# Substitutions in an antibody Fv against a Phytophthora parasitica protein

The target was a DNA primase/nucleoside triphosphatase C-terminal domain-containing protein from Phytophthora parasitica, possibly represented here by a single domain. Its modelled binding site spanned a helical face, adjoining strands and loops, and the C-terminal tail.

Target sequence: MTTASNEGIVNYVNELKESGLNGIVHTESQGQYRVERDIMYQHYQRWCETAGEVPDKRSKFCEKLSKLDKRITFKRYKESGATPYGFFFPIDFNQV

Starting Fv: VH: DVQLQESGPSLVKPSQTLSLTCSVTGDSVTKRVWSWIRKFPGNRLEYMGFVGMSGFTLYNPSLKSRISITRDTSKNQYYLDLNSVTTEDTATYYCANGKGEYWGQGTLVTVSA VL: DIVLTQSPATLSVTPGNSVSLSCRASQSVGISLHWYQQKSHESPRLLIKYANQLESGIPSRFSGSGSGTDFTLSINSVETEDFGMYFCQQDSFWPITFGGGTKLEIK

Computed backbone of the complex, before any changes:
């Protein structure tokens, strides 16, 4: 069975542009909003369930999300002696 | 131009379900995030929740067990159902898009025995 | 939930004078703070988005400033059509919350 294509992630990003990061745990840092990788992926998975989409695996999701919109970056950050991964969004990401 | 209009009963008895309709013209109900907001007596506003472009919903935790927001794409409408109302649910109810650019005119719903 | 505290609760002003309305957040909301006007028997109207961006169609006498926890809406040379309620709203954290409002009234 063929899995979902880039169209599902594109639709997810388009909804984020309308709703912003509401309902997603995020932190303001240096003029951006940061969402921890697994929190972001879990939200994407729940969105896919509602939308009837088959989610990409986490590694593929992380690769694709930052390529779909240049304002979204994916990088490590320091927190309490660890260096987790996160997605970084401009504060005005949901602006038309 | 996008326009929104609320409709439904103006009087609901305690313990019943409050059901409202928002009719959307000028845009598809699938193309935006759509929300319900209410204004209590005394000018307090509460963001109740929204339905997203995919049908994804998010509800204010204060209302989660009682609230449902749904939509009908063929009628270009979305709906509020609020279960088990009390007199404290008396408010003016507004539909709006998620960014707050377009609002309906508002409808006063009184909950009274 | 993020609490937005607006002050003063009521502000009396003579048309032609300028005013500032305060909104303070219980924790940082960055610039995700928006201002609405609501006149009697009308729906809320978006004035300012993202702390300082004037919404299309809003007169330039309205302006916004601030970031983090402390925000200000300024009205330069208040006009008679400006009287009514003003609410701030944050959407940095769920649930979205509004301030308690400031009533702007004629002195």
């Amino acid at each position: 069975m063929t899995t979902a294509s880039n169209e599902g992630i594109v639709n997810y990003v388009n909804e984020l542009k309308e709703s912003g990061l509401n309902g997603i745990v995020h932190t303001e840092s240096q003029g951006q909003y940061r969402v921890e990788r697994d929190i972001m992926y879990q939200h994407y998975q729940r969105w896919c369930e509602t939308a009837g989409e088959v989610p990409d695996k986490r590694s593929k999701f992380c690769e694709k999300l930052s390529k779909l919109d240049k304002r979204i970056t994916f990088k490590r950050y320091k927190e309490s002696g660890a260096t987790p991964y996160g997605f970084f969004f401009p504060i005005d990401f949901n602006q038309v | 131009d996008v326009q929104l209009q609320e409709s439904g009963p103006s009087l609901v008895k305690p313990s019943q379900t409050l059901s409202l309709t928002c009719s959307v013209t000028g845009d598809s109900v699938t193309k935006r995030v759509w929300s319900w907001i209410r204004k209590f007596p005394g000018n307090r506003l509460e963001y109740m929740g929204f339905v997203g472009m995919s049908g994804f919903t998010l509800y204010n935790p204060s209302l989660k067990s009682r609230i449902s927001i749904t939509r009908d794409t063929s009628k270009n409408q979305y709906y509020l159902d609020l279960n088990s109302v009390t007199t404290e649910d008396t408010a003016t109810y507004y539909c709006a898009n998620g960014k707050g650019e377009y609002w309906g005119q508002g409808t006063l719903v009184t909950v009274s025995a | 939930d993020i609490v937005l505290t607006q002050s003063p609760a009521t502000l009396s002003v003579t048309p032609g004078n300028s005013v500032s309305l305060s909104c303070r957040a219980s924790q940082s909301v960055g610039i995700s703070l928006h201002w609405y006007q609501q006149k009697s028997h009308e729906s809320p109207r978006l004035l300012i988005k993202y702390a300082n961006q004037l919404e299309s169609g809003i007169p330039s006498r309205f302006s916004g400033s601030g970031s983090g926890t402390d925000f200000t809406l300024s009205i330069n040379s208040v006009e008679t059509e400006d009287f009514g309620m003003y609410f701030c709203q944050q959407d940095s954290f769920w649930p979205i919350t509004f301030g308690g409002g400031t009533k702007l009234e004629i002195k």

Binder residues carry the prefix H: (heavy) or L: (light), and target residues have none. Numbering is sequential along each chain and follows no antibody scheme. Every structure and binding outcome described here was predicted computationally, not measured.

Initially, the heavy chain covered the helical face around Glu15, Glu18, Ser19 and Trp47, while the light chain met Asn22, His26, Tyr33 and the tail. Each round tested one substitution in the best design so far, termed the incumbent.

## The heavy chain at the helical face

Round 1 assessed H:Met53 to Arg; the binder was predicted to underperform the incumbent by far. In CDR-H2, methionine had lain against Asn14, Glu15 and Glu18, with a backbone hydrogen bond to Glu15. The variant had no reliable pose, leaving unexplained why a positive charge fared badly beside two glutamates.

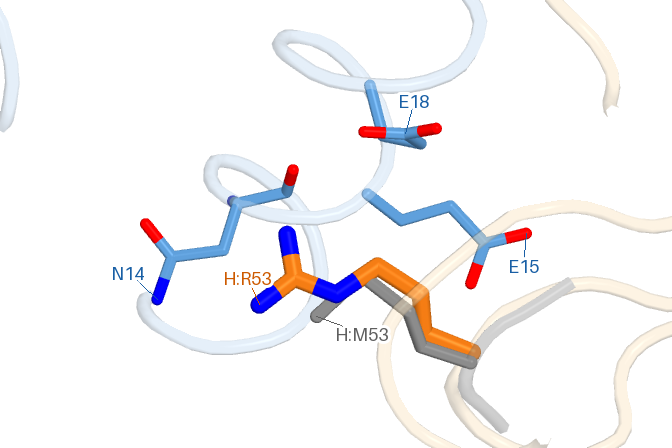
H:Met53 to Arg is shown near Asn14, Glu15 and Glu18, with the old side chain gray, the new one orange and target residues blue. The close-ups each come from a single predicted structure, whose polar contacts are dashed; a bond that most other predictions lack is treated as absent in the text.

In round 2, H:Gly52 to Ser gave much weaker computed binding. This CDR-H2 glycine had only grazed Glu15, and the variant could not be placed with confidence. The loop may need glycine's small size or backbone freedom.

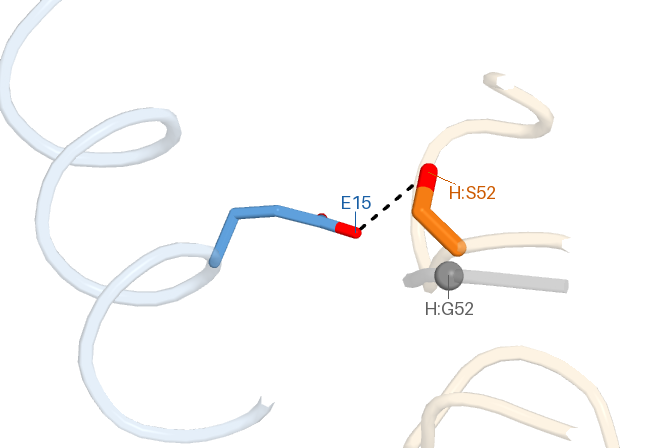
H:Gly52 to Ser is shown beside Glu15.

The H:Ser54 to Glu variant of round 3 lost much of its predicted affinity. Serine had hydrogen-bonded to Glu15 and Trp47 while fitting against Trp47 and Ala51. No dependable pose emerged, plausibly because a longer, acidic side chain would crowd this spot and repel Glu15.

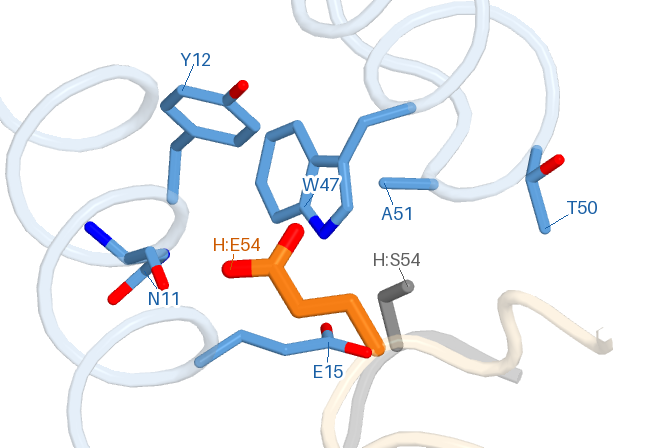
H:Ser54 to Glu is overlaid on the earlier pose, near Glu15, Trp47 and Ala51.

For H:Lys99 to Leu in round 4, the predicted change in binding was a large decrease. The CDR-H3 lysine had packed against Glu18, formed a salt bridge with it and hydrogen-bonded to the Asn94 backbone. Leucine's side chain can supply neither polar interaction, which may explain why the variant found no convincing placement.

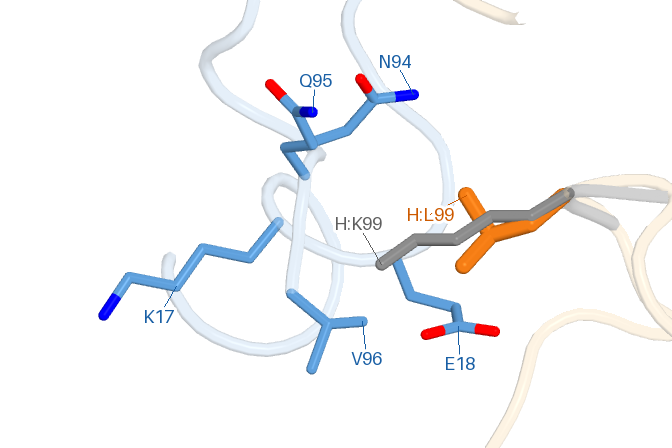
H:Lys99 to Leu is overlaid on the earlier pose, near Glu18, Asn94 and Val96.

Round 5 assessed H:Asn97 to Asp; the modelled binder fell far short of the incumbent. Asparagine had made marginal contact with Glu18. Repulsion between carboxylates was a possible cause, although the variant's pose was too uncertain to show it. The starting design remained the incumbent.

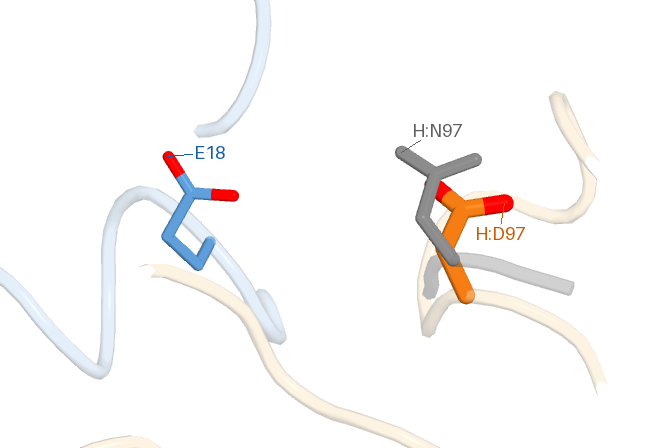
H:Asn97 to Asp is shown beside Glu18.

## CDR-L1 at the strands

In round 6, L:Gly30 to Val gave tighter computed binding and was carried forward. Glycine had scarcely reached Glu28 and Tyr33, whereas valine packed against Glu28 and Ile91. Elsewhere, L:Lys49 gained contact with Gln95, and L:Ser28 lost its hydrogen bond to Glu28. The added packing apparently outweighed that loss.

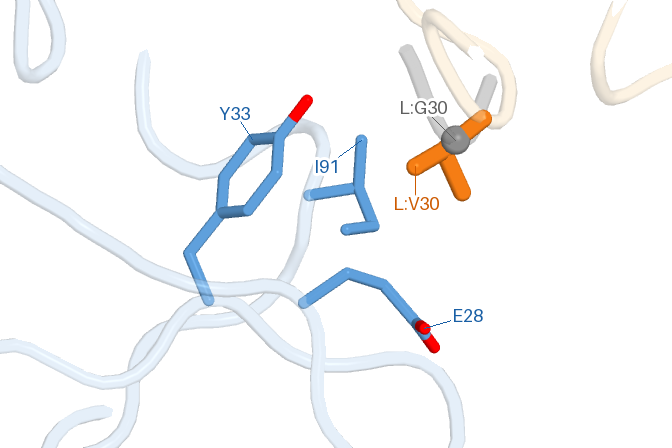
L:Gly30 to Val is shown with Glu28, Tyr33 and Ile91.

## The heavy chain from Glu15 to Gly23

The H:Gly52 to Ile variant of round 7 suffered a large loss of predicted affinity. Glycine had lightly touched Glu15, and isoleucine yielded no trustworthy pose. Since a small polar and a bulky nonpolar replacement both fared badly, this position probably tolerates little besides glycine.

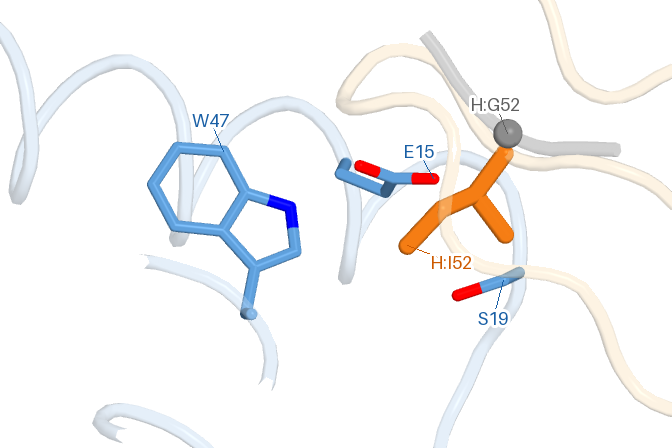
H:Gly52 to Ile is overlaid on the earlier pose, near Glu15, Ser19 and Trp47.

For H:Leu58 to Thr in round 8, predicted binding increased, and the variant became the incumbent. Leucine had rested on the Asn22–Gly23 loop, which threonine only brushed. Meanwhile, H:Phe56 gained packing with His43, and L:Trp94 with Gly23. The smaller CDR-H2 residue may have let these aromatic neighbours settle closer.

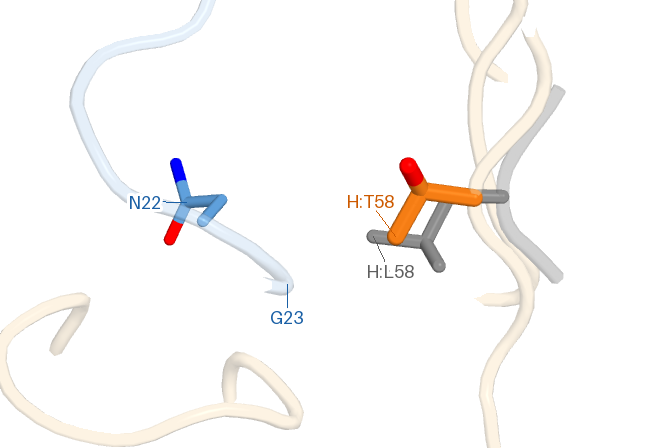
H:Leu58 to Thr is shown with Asn22 and Gly23.

Round 9 assessed H:Gly98 to Ile; the binder was predicted to outperform the incumbent and replaced it. Glycine had made no persistent target contact, while isoleucine reached from CDR-H3 to Ser19, presumably filling a gap. L:Tyr50 lost its packing against Ile91.

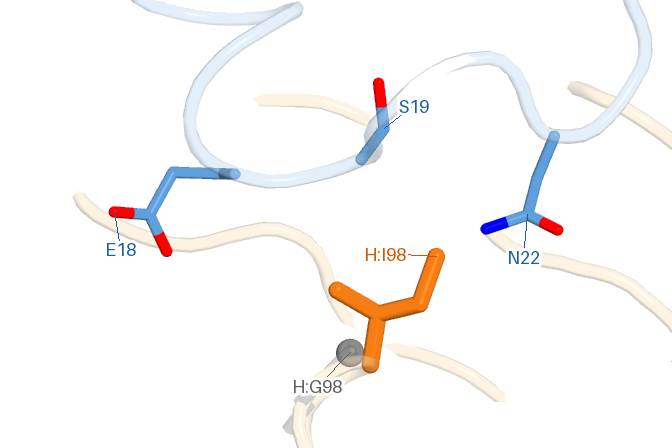
H:Gly98 to Ile is shown with Glu18, Ser19 and Asn22.

In round 10, H:Met53 to Ser left computed binding about unaltered and was not adopted. Serine gave up packing against Asn14, Glu15 and Glu18, but kept the backbone hydrogen bond to Glu15 and added one from its side chain. The exchange seemed even, suggesting that arginine's bulk or charge, more than the loss of methionine, had mattered in round 1.

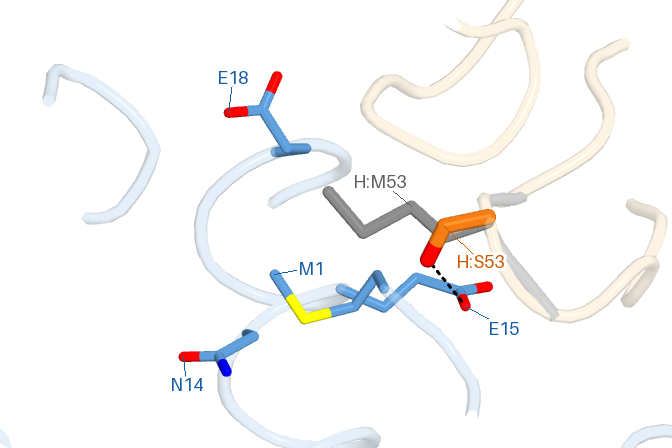
H:Met53 to Ser is shown with Asn14, Glu15 and Glu18.

## The light chain at Tyr33 and the tail

The L:Ser32 to Ala variant of round 11 roughly kept its predicted affinity, and the incumbent stood. Alanine lost the hydrogen bond to Tyr33 and merely skimmed Tyr33 and Ile91, while L:Phe93 gained contact with His26. The bond was apparently either minor or compensated.

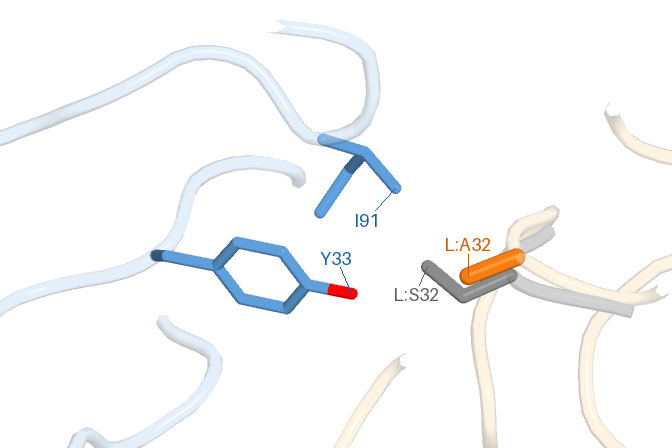
L:Ser32 to Ala is shown with Tyr33 and Ile91.

For L:Asp91 to Asn in round 12, predicted binding increased, and the substitution was retained. The CDR-L3 aspartate had hardly engaged Asn22 and Asn94. Asparagine hydrogen-bonded to Asn94 through its own backbone and also bonded to that residue's backbone. H:Lys99, L:His34 and the framework residue L:Leu46 now packed around Val96. In exchange, H:Lys99 lost its Glu18 packing, and both it and L:Tyr50 lost a hydrogen bond to Asn94. Replacing a negative charge with a neutral hydrogen-bond donor may have helped accommodate the target's C-terminus.

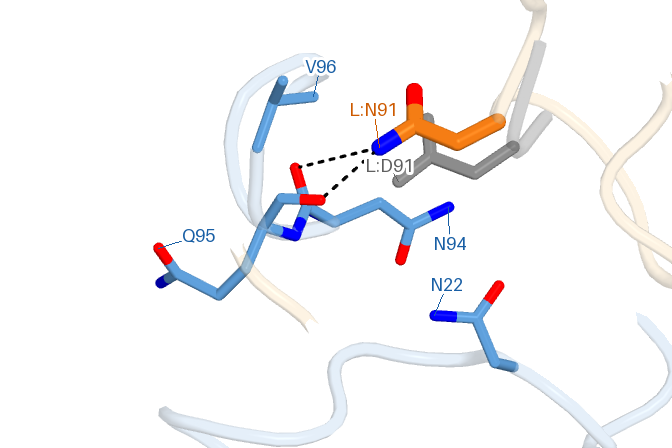
L:Asp91 to Asn is shown with Asn22, Asn94, Gln95 and Val96.

Round 13 assessed L:Val30 to Ile; the modelled binder performed like the incumbent, so valine stayed. Both side chains lay against Glu28 and Ile91, and the extra carbon found no new partner.

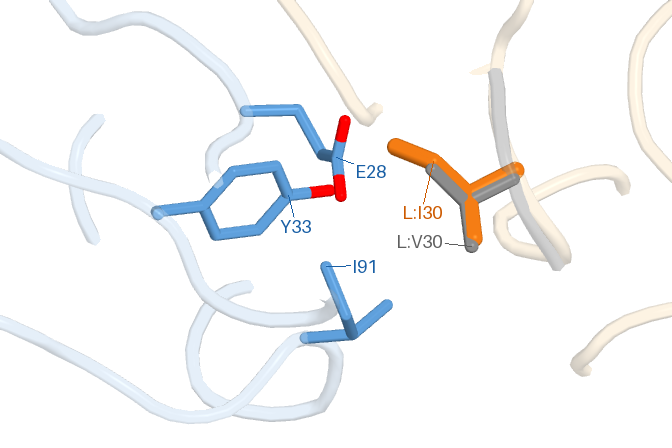
L:Val30 to Ile is shown with Glu28, Tyr33 and Ile91.

In round 14, L:Ser92 to Glu gave much weaker computed binding. Glutamate preserved the hydrogen bonds to His26 and Tyr33 and added packing against Tyr33, but lost the backbone bond to Asn94. L:His34 and L:Leu46 released Val96, and L:Tyr50 lost its bond to the Asn94 backbone, although it gained contact with Gln95, as did H:Met53 with Asn14. A longer, acidic residue near Glu28 may have shifted CDR-L3 and loosened the hold on the tail.

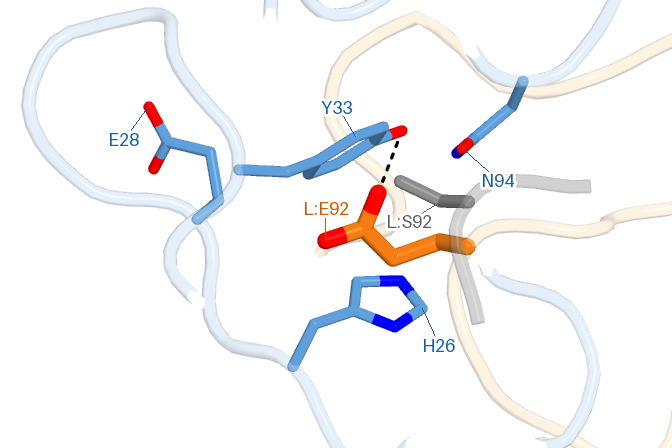
L:Ser92 to Glu is shown with His26, Glu28, Tyr33 and Asn94.

The L:Ser32 to Thr variant of round 15 had about the same predicted affinity and was not carried forward. Threonine, which also bears a hydroxyl, maintained the bond to Tyr33. L:Asn91 traded its hydrogen bond to the Asn94 backbone for one to Asn22.

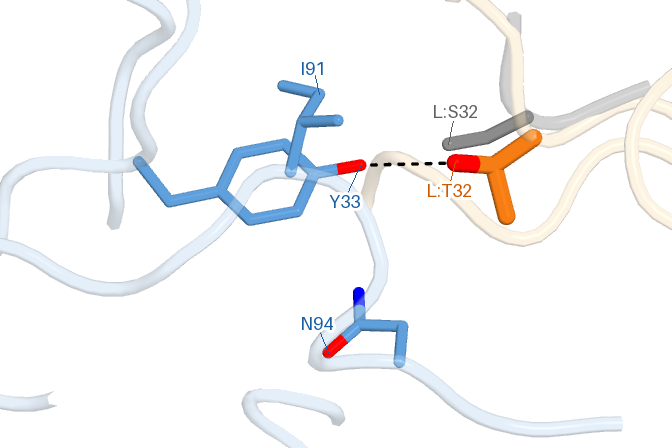
L:Ser32 to Thr is shown with Tyr33, Ile91 and Asn94.

## The heavy chain at Trp47 and Ser19

For H:Phe56 to Trp in round 16, predicted binding decreased, and phenylalanine stayed. Both rings lay against His43, Arg46, Trp47 and Thr50, so the contacts did not explain the difference.

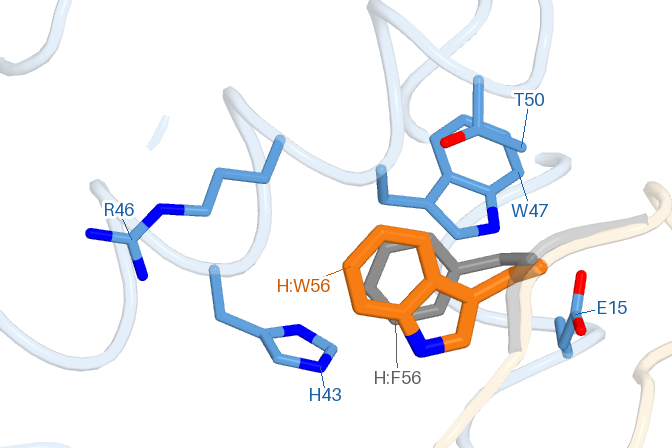
H:Phe56 to Trp is shown with His43, Arg46, Trp47 and Thr50.

Round 17 assessed H:Ile98 to Gly; the binder was predicted to underperform the incumbent, which kept isoleucine. Packing against Ser19 gave way to faint contact with Gln95 and Val96. L:Phe93 left His26 and Thr27, and L:Asn91 lost its bond to the Asn94 backbone. New packing of H:Met53 with Asn14 and of L:Asn91 with Val96 apparently did not compensate. This reversal agreed with round 9.

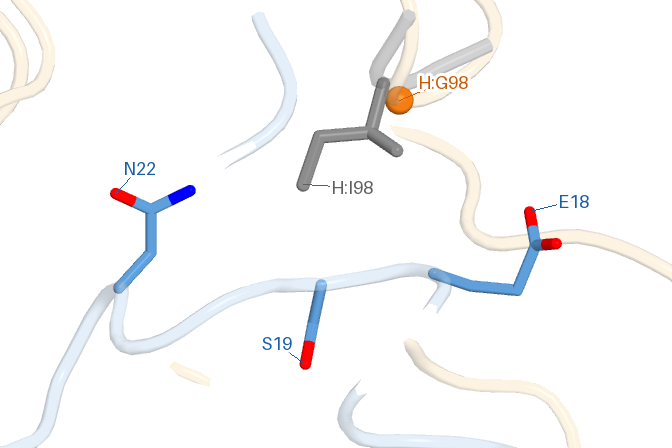
H:Ile98 to Gly is shown with Glu18, Ser19 and Asn22.

## The whole interface

The best design combined L:Gly30 to Val, H:Leu58 to Thr, H:Gly98 to Ile and L:Asp91 to Asn. It was predicted to bind far better than the starting Fv, with a confidently modelled interface.

Final Fv: VH: DVQLQESGPSLVKPSQTLSLTCSVTGDSVTKRVWSWIRKFPGNRLEYMGFVGMSGFTTYNPSLKSRISITRDTSKNQYYLDLNSVTTEDTATYYCANIKGEYWGQGTLVTVSA VL: DIVLTQSPATLSVTPGNSVSLSCRASQSVVISLHWYQQKSHESPRLLIKYANQLESGIPSRFSGSGSGTDFTLSINSVETEDFGMYFCQQNSFWPITFGGGTKLEIK

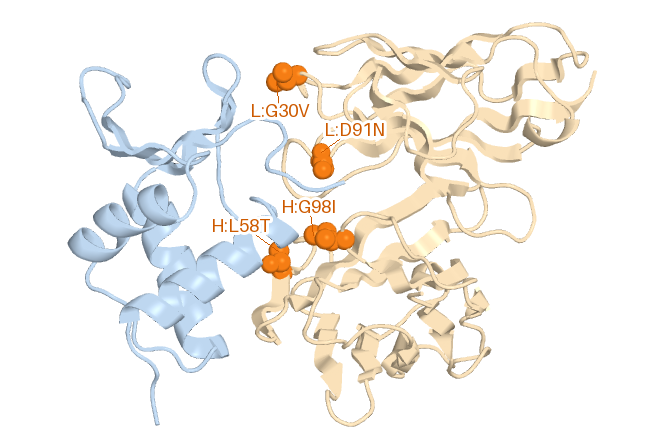
The final complex is shown with the target pale blue, the binder pale orange and side chains that differ from the start as orange spheres.

On the helical face, the predictions favored glycine at H:52, a small hydrogen-bonding serine at H:54, phenylalanine over tryptophan at H:56, and nonpolar isoleucine at H:98 against Ser19. Position H:53 accepted methionine or serine, and H:58 did better with threonine than leucine. H:Val33, H:Phe50, L:Trp94 and L:Ile96 provided further packing between Glu18 and Gly23 but were never varied.

At the strands and tail, the predictions favored valine or isoleucine at L:30, neutral asparagine at L:91 and serine at L:92. Lysine, which finally lay against Val96, was preferred to leucine at H:99, while L:32 tolerated all three small residues examined. The changes most strongly disfavored were side chains at H:52, arginine at H:53, leucine at H:99, and acidic residues at H:54, H:97 or L:92, each of these last three lying near a target glutamate.